The target is a polymerase nucleotidyl transferase domain-containing protein from Pseudomonadota, or possibly one domain of it: MVRRIKTAELELRRRGVAHLSVFGSVAKGLERQDSDVDIAVDIEPGRSFSVIRMEDTRLMLEDVLGRPVDLGETSTLRPHIRESFEQDRVQVF

The starting design is a 65-residue minibinder: SEEEERERRKTLRIIAEYYARQEEKGREVNDQKKELRKQFPDSYDKALEQYKEIFEKVKEERRRR

Modelled complex:
Amino acid sequence: MVRRIKTAELELRRRGVAHLSVFGSVAKGLERQDSDVDIAVDIEPGRSFSVIRMEDTRLMLEDVLGRPVDLGETSTLRPHIRESFEQDRVQVF
Amino acid sequence: SEEEERERRKTLRIIAEYYARQEEKGREVNDQKKELRKQFPDSYDKALEQYKEIFEKVKEERRRR
């Protein structure tokens, strides 16, 4: 999974993604085969990153991984999720 | 024009699906209006009115999934 996302690192950075982490059940090793892959990204400061580009990026990541993807910015994680995220996440880049 | 209207509704649907998904996942969704102002700076009021209806419809559809 991490290795597959890494194959897309250059394209993701071209789109304005500064950092990417996997978290949730996948990062904890508790995933089921039909579970969404929870991904959080940080956008390069000063770059515009629309909802349209975010959704297109989500679909691209689904193609790369062959699995459903949930994608959003790290900054939108609610506080109780953010603590678990910081502890359990796997930073891909 | 009819094409401009069609494209606006298509874009609003994409935004609504995104925020409905974010809400289901327990993320903050406070920036919906800011996104609409970016996408539709000259037609924000009309876009917002249409968005409210589309967003509720999208949430209803997703509950049935």

The site on the target offers several kinds of chemistry. A helix presents the hydrophobic V51, I52 and M54, with the charged E55 and R58 further along. D36, D38 and D70 form an acidic patch, and a strand offers backbone groups from L71 to E73, followed by T76, L77 and R78.

The binder's first helix runs from the hydrophobic patch to the acidic one. The loop after it lies against the target's G72 to R78 stretch, and the second helix returns to target V51. All structures and binding outcomes here come from computation, not from experiment. Each round is compared with the parent sequence, meaning the best design so far.

Round 1 makes R27N in the binder's loop, and predicted affinity is lower. The arginine lies against target G72, T76 and L77, with hydrogen bonds to T76 and the E73 backbone. Asparagine only grazes T76 and R78, and the binder's Q22 and E28 lose their bonds to the target backbone. The shorter side chain probably lacks the reach to anchor this loop.

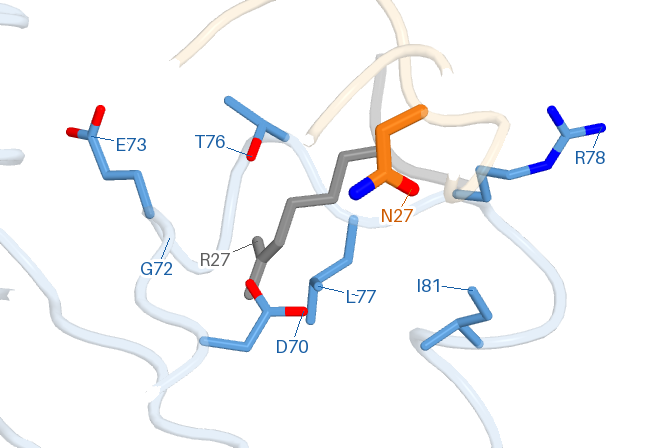
R27N, with the old side chain in gray, the new one in orange, and target residues including G72, E73, T76 and L77 in blue. These views use one predicted model apiece and draw its polar contacts as dashes; the text follows the consensus of the predictions, so the two can differ.

In round 2, E35Q in the second helix lowers predicted affinity. Both side chains rest on target V51, but only glutamate hydrogen-bonds to its backbone. A carboxylate is a good partner for an exposed backbone NH near the start of a helix, which may explain why a neutral amide of similar size falls short.

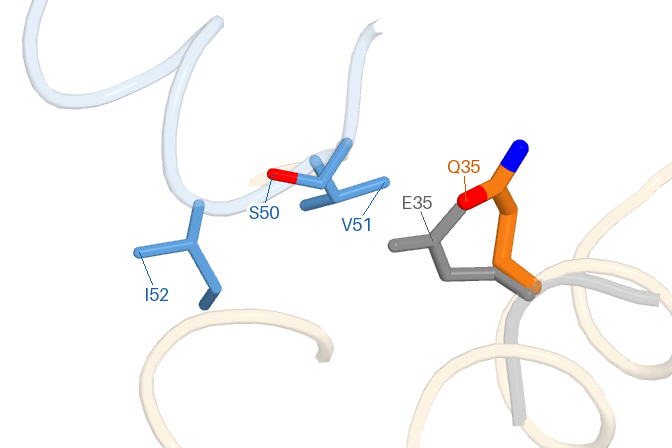
E35Q beside target S50, V51 and I52.

Round 3 tries R21D in the first helix, and predicted affinity is far lower. R21 sits against target R58 despite their like charges, so an acid might look like a natural partner. Yet the mutant cannot be placed on the target with confidence, leaving no reliable contacts to explain the drop.

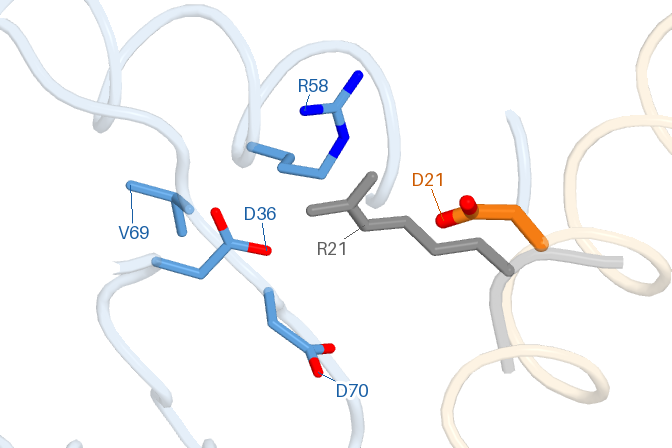
R21D with target D36, R58, V69 and D70.

With the loop mutation E28Y in round 4, predicted affinity is higher. The glutamate touches target R78 and forms a backbone-to-backbone hydrogen bond with T76. Tyrosine keeps that bond and spreads across T76, L77, R78 and P79. A broad ring can cover nonpolar surface, including the stem of an arginine, and this added packing is the likely benefit. E28Y joins the parent sequence.

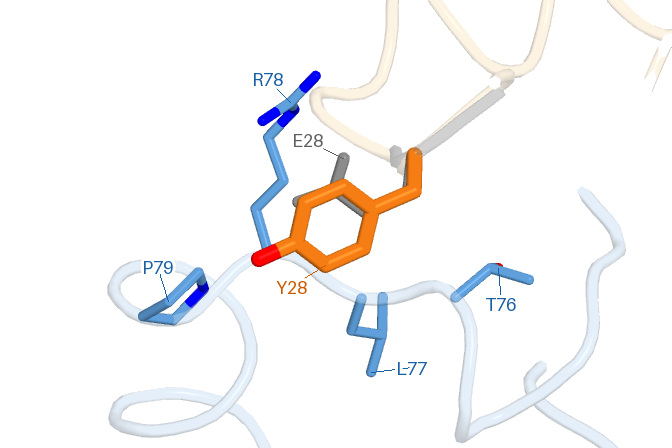
E28Y against target T76, L77, R78 and P79.

Round 5 introduces Y19K in the first helix and gives lower predicted affinity. Tyrosine leans on target V51, whereas lysine finds no lasting partner. The binder's R21 also trades its salt bridges to target D36 and D70 for one to E55. New contacts from binder R27 apparently do not compensate for these changes and the reduced cover over V51.

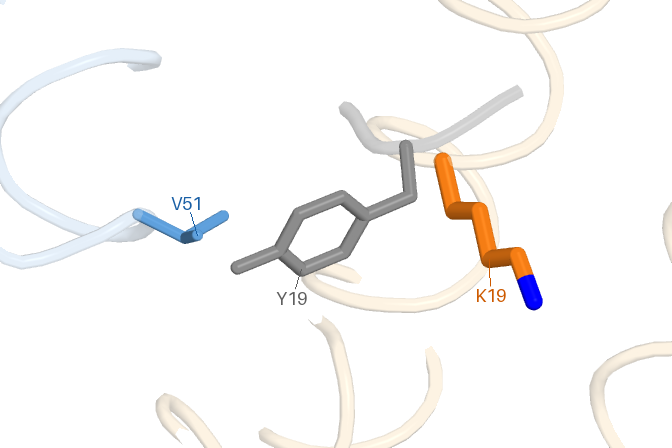
Y19K next to target V51.

Round 6 repeats R21D, now in the presence of Y28, and predicted affinity is again lower. In this parent sequence, R21 forms salt bridges with target D36 and D70. Aspartate gives them up and puts a negative charge near D70. The acidic patch seems to matter more than the nearby R58, so a charge is best judged against its whole neighborhood.

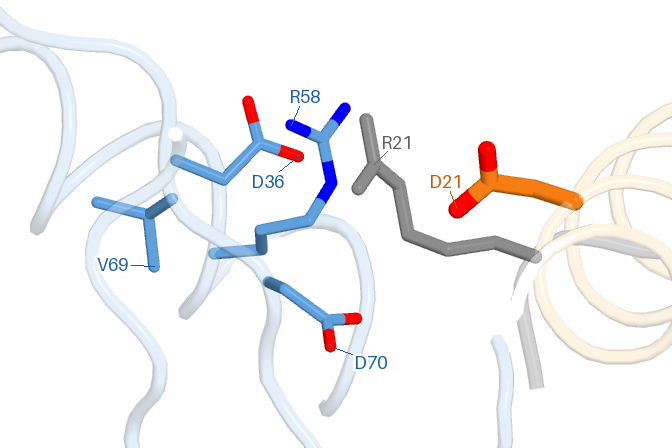
R21D in the Y28 background, near target D36, R58 and D70.

Round 7 combines Y28D with E35H, and predicted affinity falls sharply. D28 keeps the backbone bond and packing with target T76 but lets go of L77, R78 and P79. H35 still touches target V51 without bonding to its backbone. Both losses echo earlier rounds, although their shares of the damage cannot be separated.

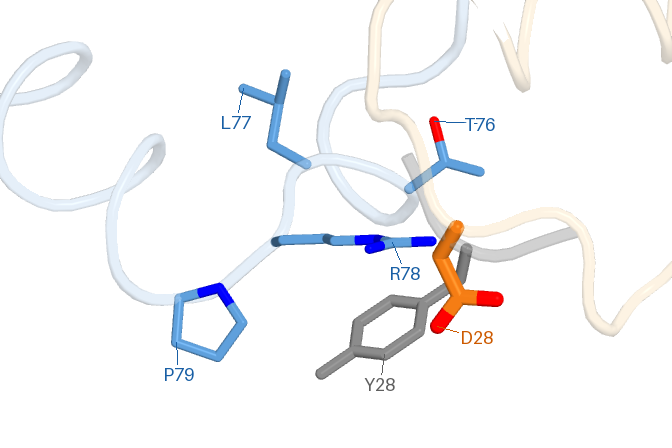
Y28D alongside target T76 through P79.

Round 8 places I14R on the first helix, with lower predicted affinity as the result. Isoleucine fits against target I52 and E55. Arginine keeps I52 and gains a salt bridge to D56, but it leaves E55, and the binder's R21 and R27 lose bridges to the acidic patch. A new ion pair need not pay for what changes around it.

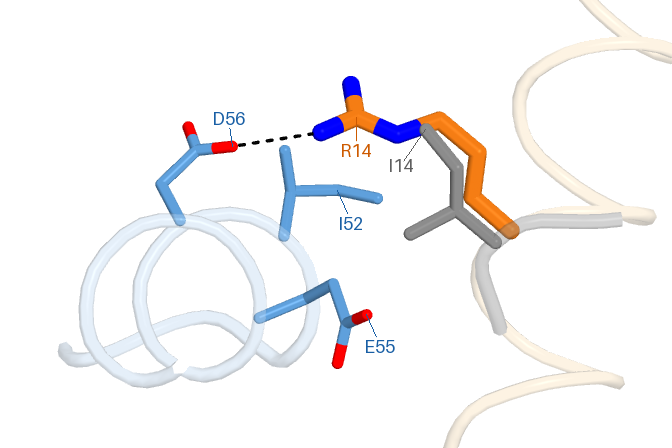
I14R among target I52, E55 and D56.

In round 9, I14L also lowers predicted affinity. Leucine touches target I52 but not E55, while binder R21 moves from D36 and D70 to E55. Since leucine and isoleucine are similarly hydrophobic, the difference probably lies in shape: isoleucine branches closer to the backbone.

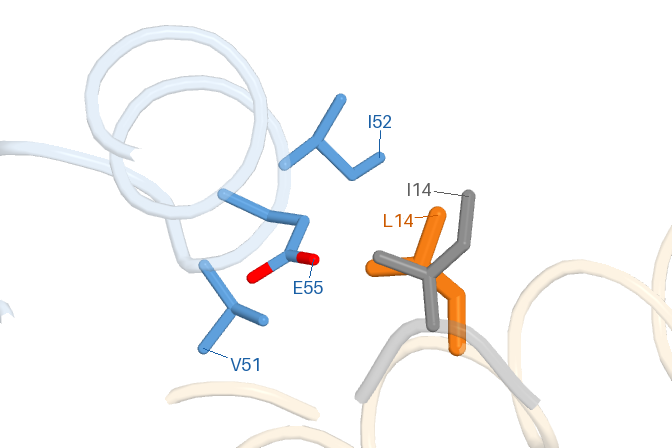
I14L with target V51, I52 and E55.

Round 10 tests Y18F in the first helix, and predicted affinity is essentially unchanged. Either ring covers target V51 and M54, which suggests that the tyrosine hydroxyl contributes little. Some salt bridges rearrange elsewhere, and the parent sequence keeps Y18.

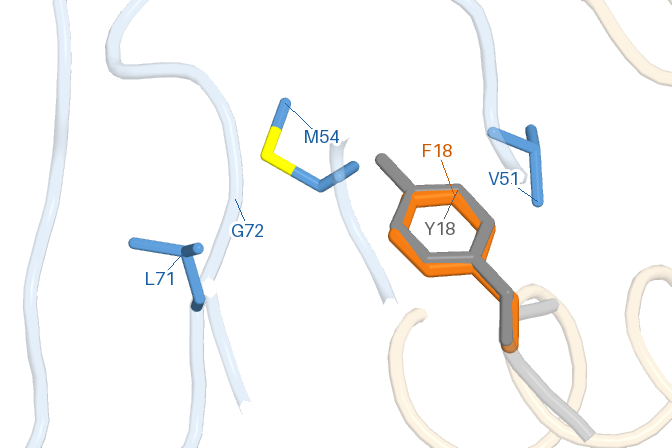
Y18F near target V51, M54, L71 and G72.

Round 11 pairs K25N in the first helix with Q39Y in the second, and predicted affinity goes down. K25 forms salt bridges with target D36 and D38; asparagine instead hydrogen-bonds to D70. Y39 gains packing on target I52 and a hydrogen bond to its backbone, where glutamine made only glancing contact. Meanwhile binder I14 loses E55 and binder I15 loses V51. Removing a positive charge beside the acids is a plausible cost, but the bulky tyrosine may also disturb nearby packing.

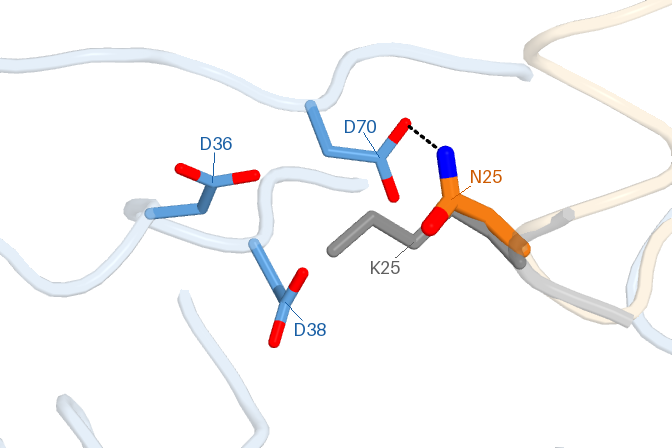
K25N facing target D36, D38 and D70.

Round 12 brings Y18H together with K38R, and predicted affinity rises. Histidine preserves the ring's contacts with target V51 and M54. On the second helix, R38 settles against target S50, whereas lysine only brushed S48. Binder R27 gains a hydrogen bond to the I39 backbone, and binder R21 switches from D36 and D70 to E55. The S50 contact could explain the gain, but neither mutation is tested alone. Both enter the parent sequence.

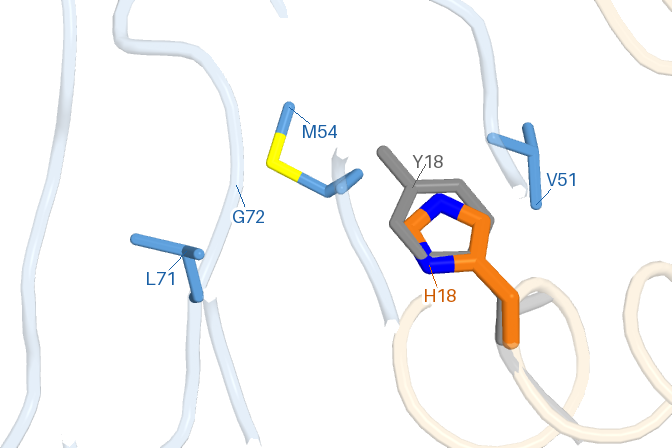
Y18H beside target V51, M54, L71 and G72.

In round 13, Q22S in the first helix leaves predicted affinity about level. Glutamine hydrogen-bonds to the backbone of target L71, and serine makes no persistent contact. That bond seems to bring little net benefit, perhaps because water can satisfy the same groups. Q22 is retained.

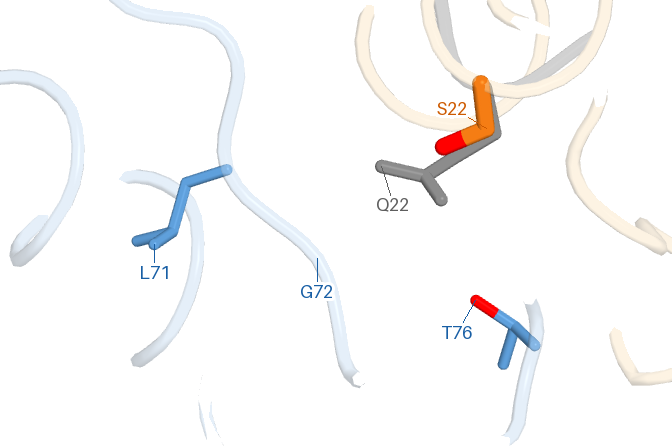
Q22S with target L71, G72 and T76.

Round 14 makes R27Y and R38L, and predicted affinity is lower. Y27 still lies on target G72, T76 and L77, and L38 still meets S50. What disappears is the polar network of R27: hydrogen bonds to T76 and the backbones of I39 and E73, and a salt bridge to D70. This fits round 1 in suggesting that arginine supplies both reach and polar bonds, though R38L may share the cost.

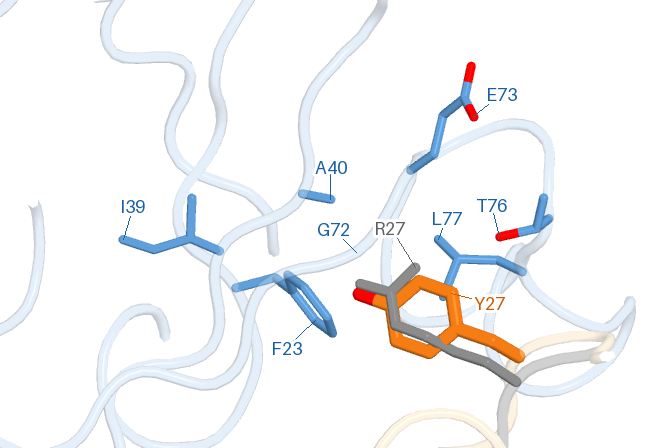
R27Y surrounded by target residues including I39, G72, E73, T76 and L77.

Round 15 makes V29K in the loop and yields higher predicted affinity. Valine has no stable partner, while K29 lies along target R78 and bonds backbone to backbone with T76. The neighbors shift too. Binder R27 leaves I39, G72 and E73 to pack against F23 and pair with D38, and binder T11 now reaches I52. Since lysine and R78 carry the same charge, the gain probably reflects a reseated loop more than any attraction between them. V29K is carried forward.

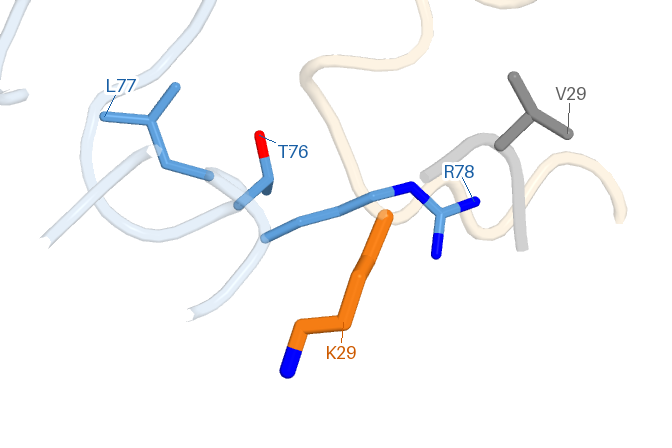
V29K near target T76, L77 and R78, with the old binder laid onto the new pose.

With I14M in round 16, predicted affinity drops. Methionine touches target I52 and E55 just as isoleucine does, so the contacts do not explain the result. Taken with I14R and I14L, it suggests a preference for a compact, beta-branched side chain over more flexible ones.

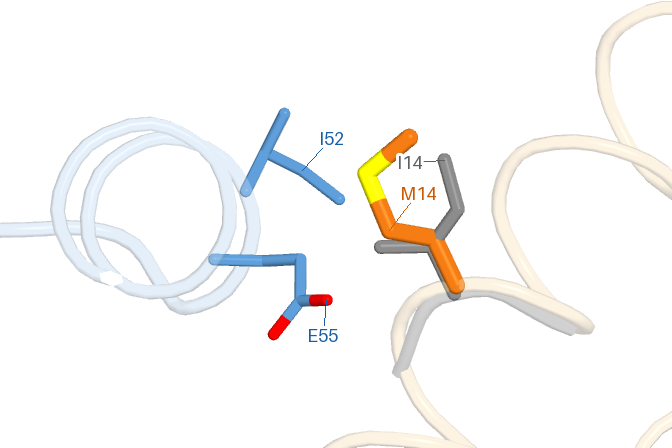
I14M against target I52 and E55.

Round 17 tries T11S in the first helix, and predicted affinity hardly moves. Without the threonine methyl group, the residue only skims target I52, and binder R38 also loses its packing with S50. These contacts appear dispensable here, which is further reason for caution in crediting S50 for round 12. The parent sequence keeps T11.

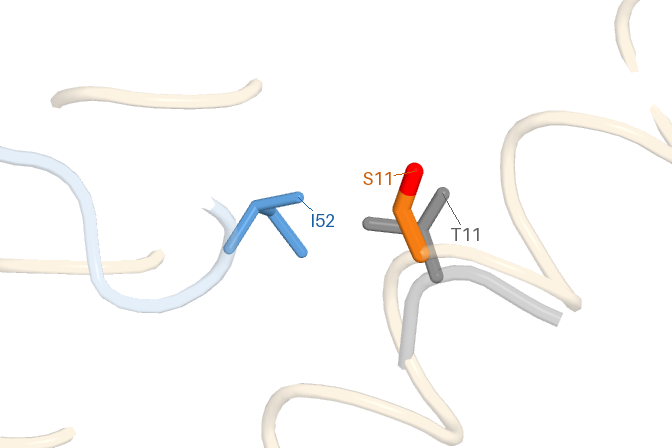
T11S next to target I52.

Round 18 changes the loop with K29D and N30Q, and predicted affinity stays about the same. D29 retains the backbone bond to target T76 and replaces packing on R78 with a salt bridge. Position 30 has no steady partner before or after. Tolerance of a charge reversal suggests that backbone placement matters more than charge at position 29. Neither mutation is kept.

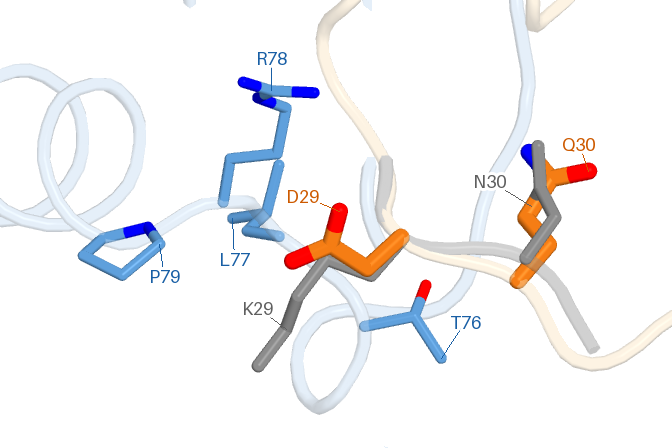
K29D and N30Q with target T76, L77, R78 and P79.

Round 19 takes N30Q alone, with no appreciable change in predicted affinity. Neither amide engages the target consistently, so N30Q is unlikely to be masking a large effect of K29D in the previous round. N30 stays.

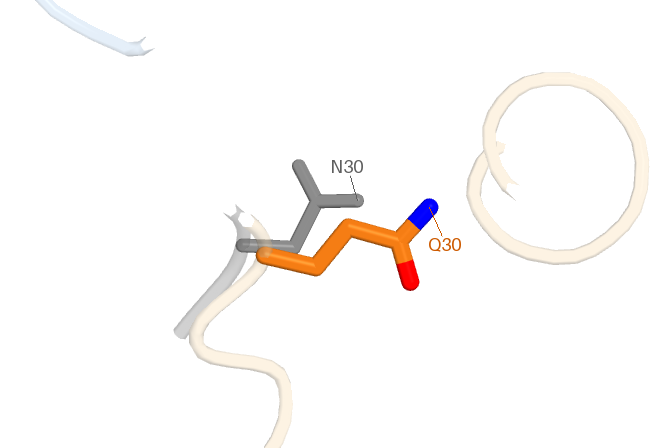
N30Q, with no target residue close enough to be drawn.

The best design is the parent sequence established in round 15, carrying Y18H, E28Y, V29K and K38R. Its predicted affinity is far higher than that of the starting design, and its interface is modelled with confidence.

Its sequence is: SEEEERERRKTLRIIAEHYARQEEKGRYKNDQKKELRRQFPDSYDKALEQYKEIFEKVKEERRRR

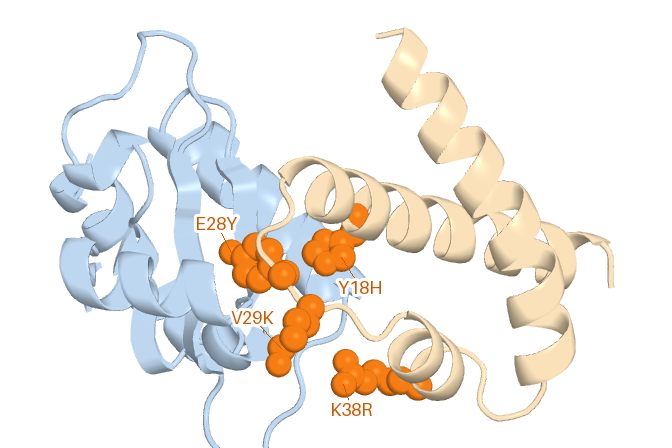
The whole final complex, with the target in pale blue, the binder in pale orange, and side chains that differ from the start as orange spheres.

Against the target's hydrophobic helix, the predictions favor closely fitted side chains from the binder's first helix. Isoleucine at 14 suits target I52 and E55, a ring at 18 covers V51 and M54 with some latitude in ring type, and Y19 joins I15 over V51. From the second helix, glutamate at 35 is favored for bonding to the V51 backbone. R38 contacts target S50 and the F49 backbone, although its own contribution is uncertain.

Toward the target's acids, the predictions favor long, positive side chains at 21 and 27, and probably at 25. In the final model, binder R21 pairs with E55, K25 with D36, and R27 with D38 while also lying against F23 and I81. The binder's loop does best with tyrosine at 28, over target G72, T76 and L77, and with a residue at 29 whose backbone meets T76, as both lysine and aspartate do.

Binder positions 11, 22 and 30 tolerate the small polar substitutions tried. The predictions argue against an acid at 21, a short side chain at 27, lysine at 19, loss of the carboxylate at 35, and replacement of I14 even by a close hydrophobic relative.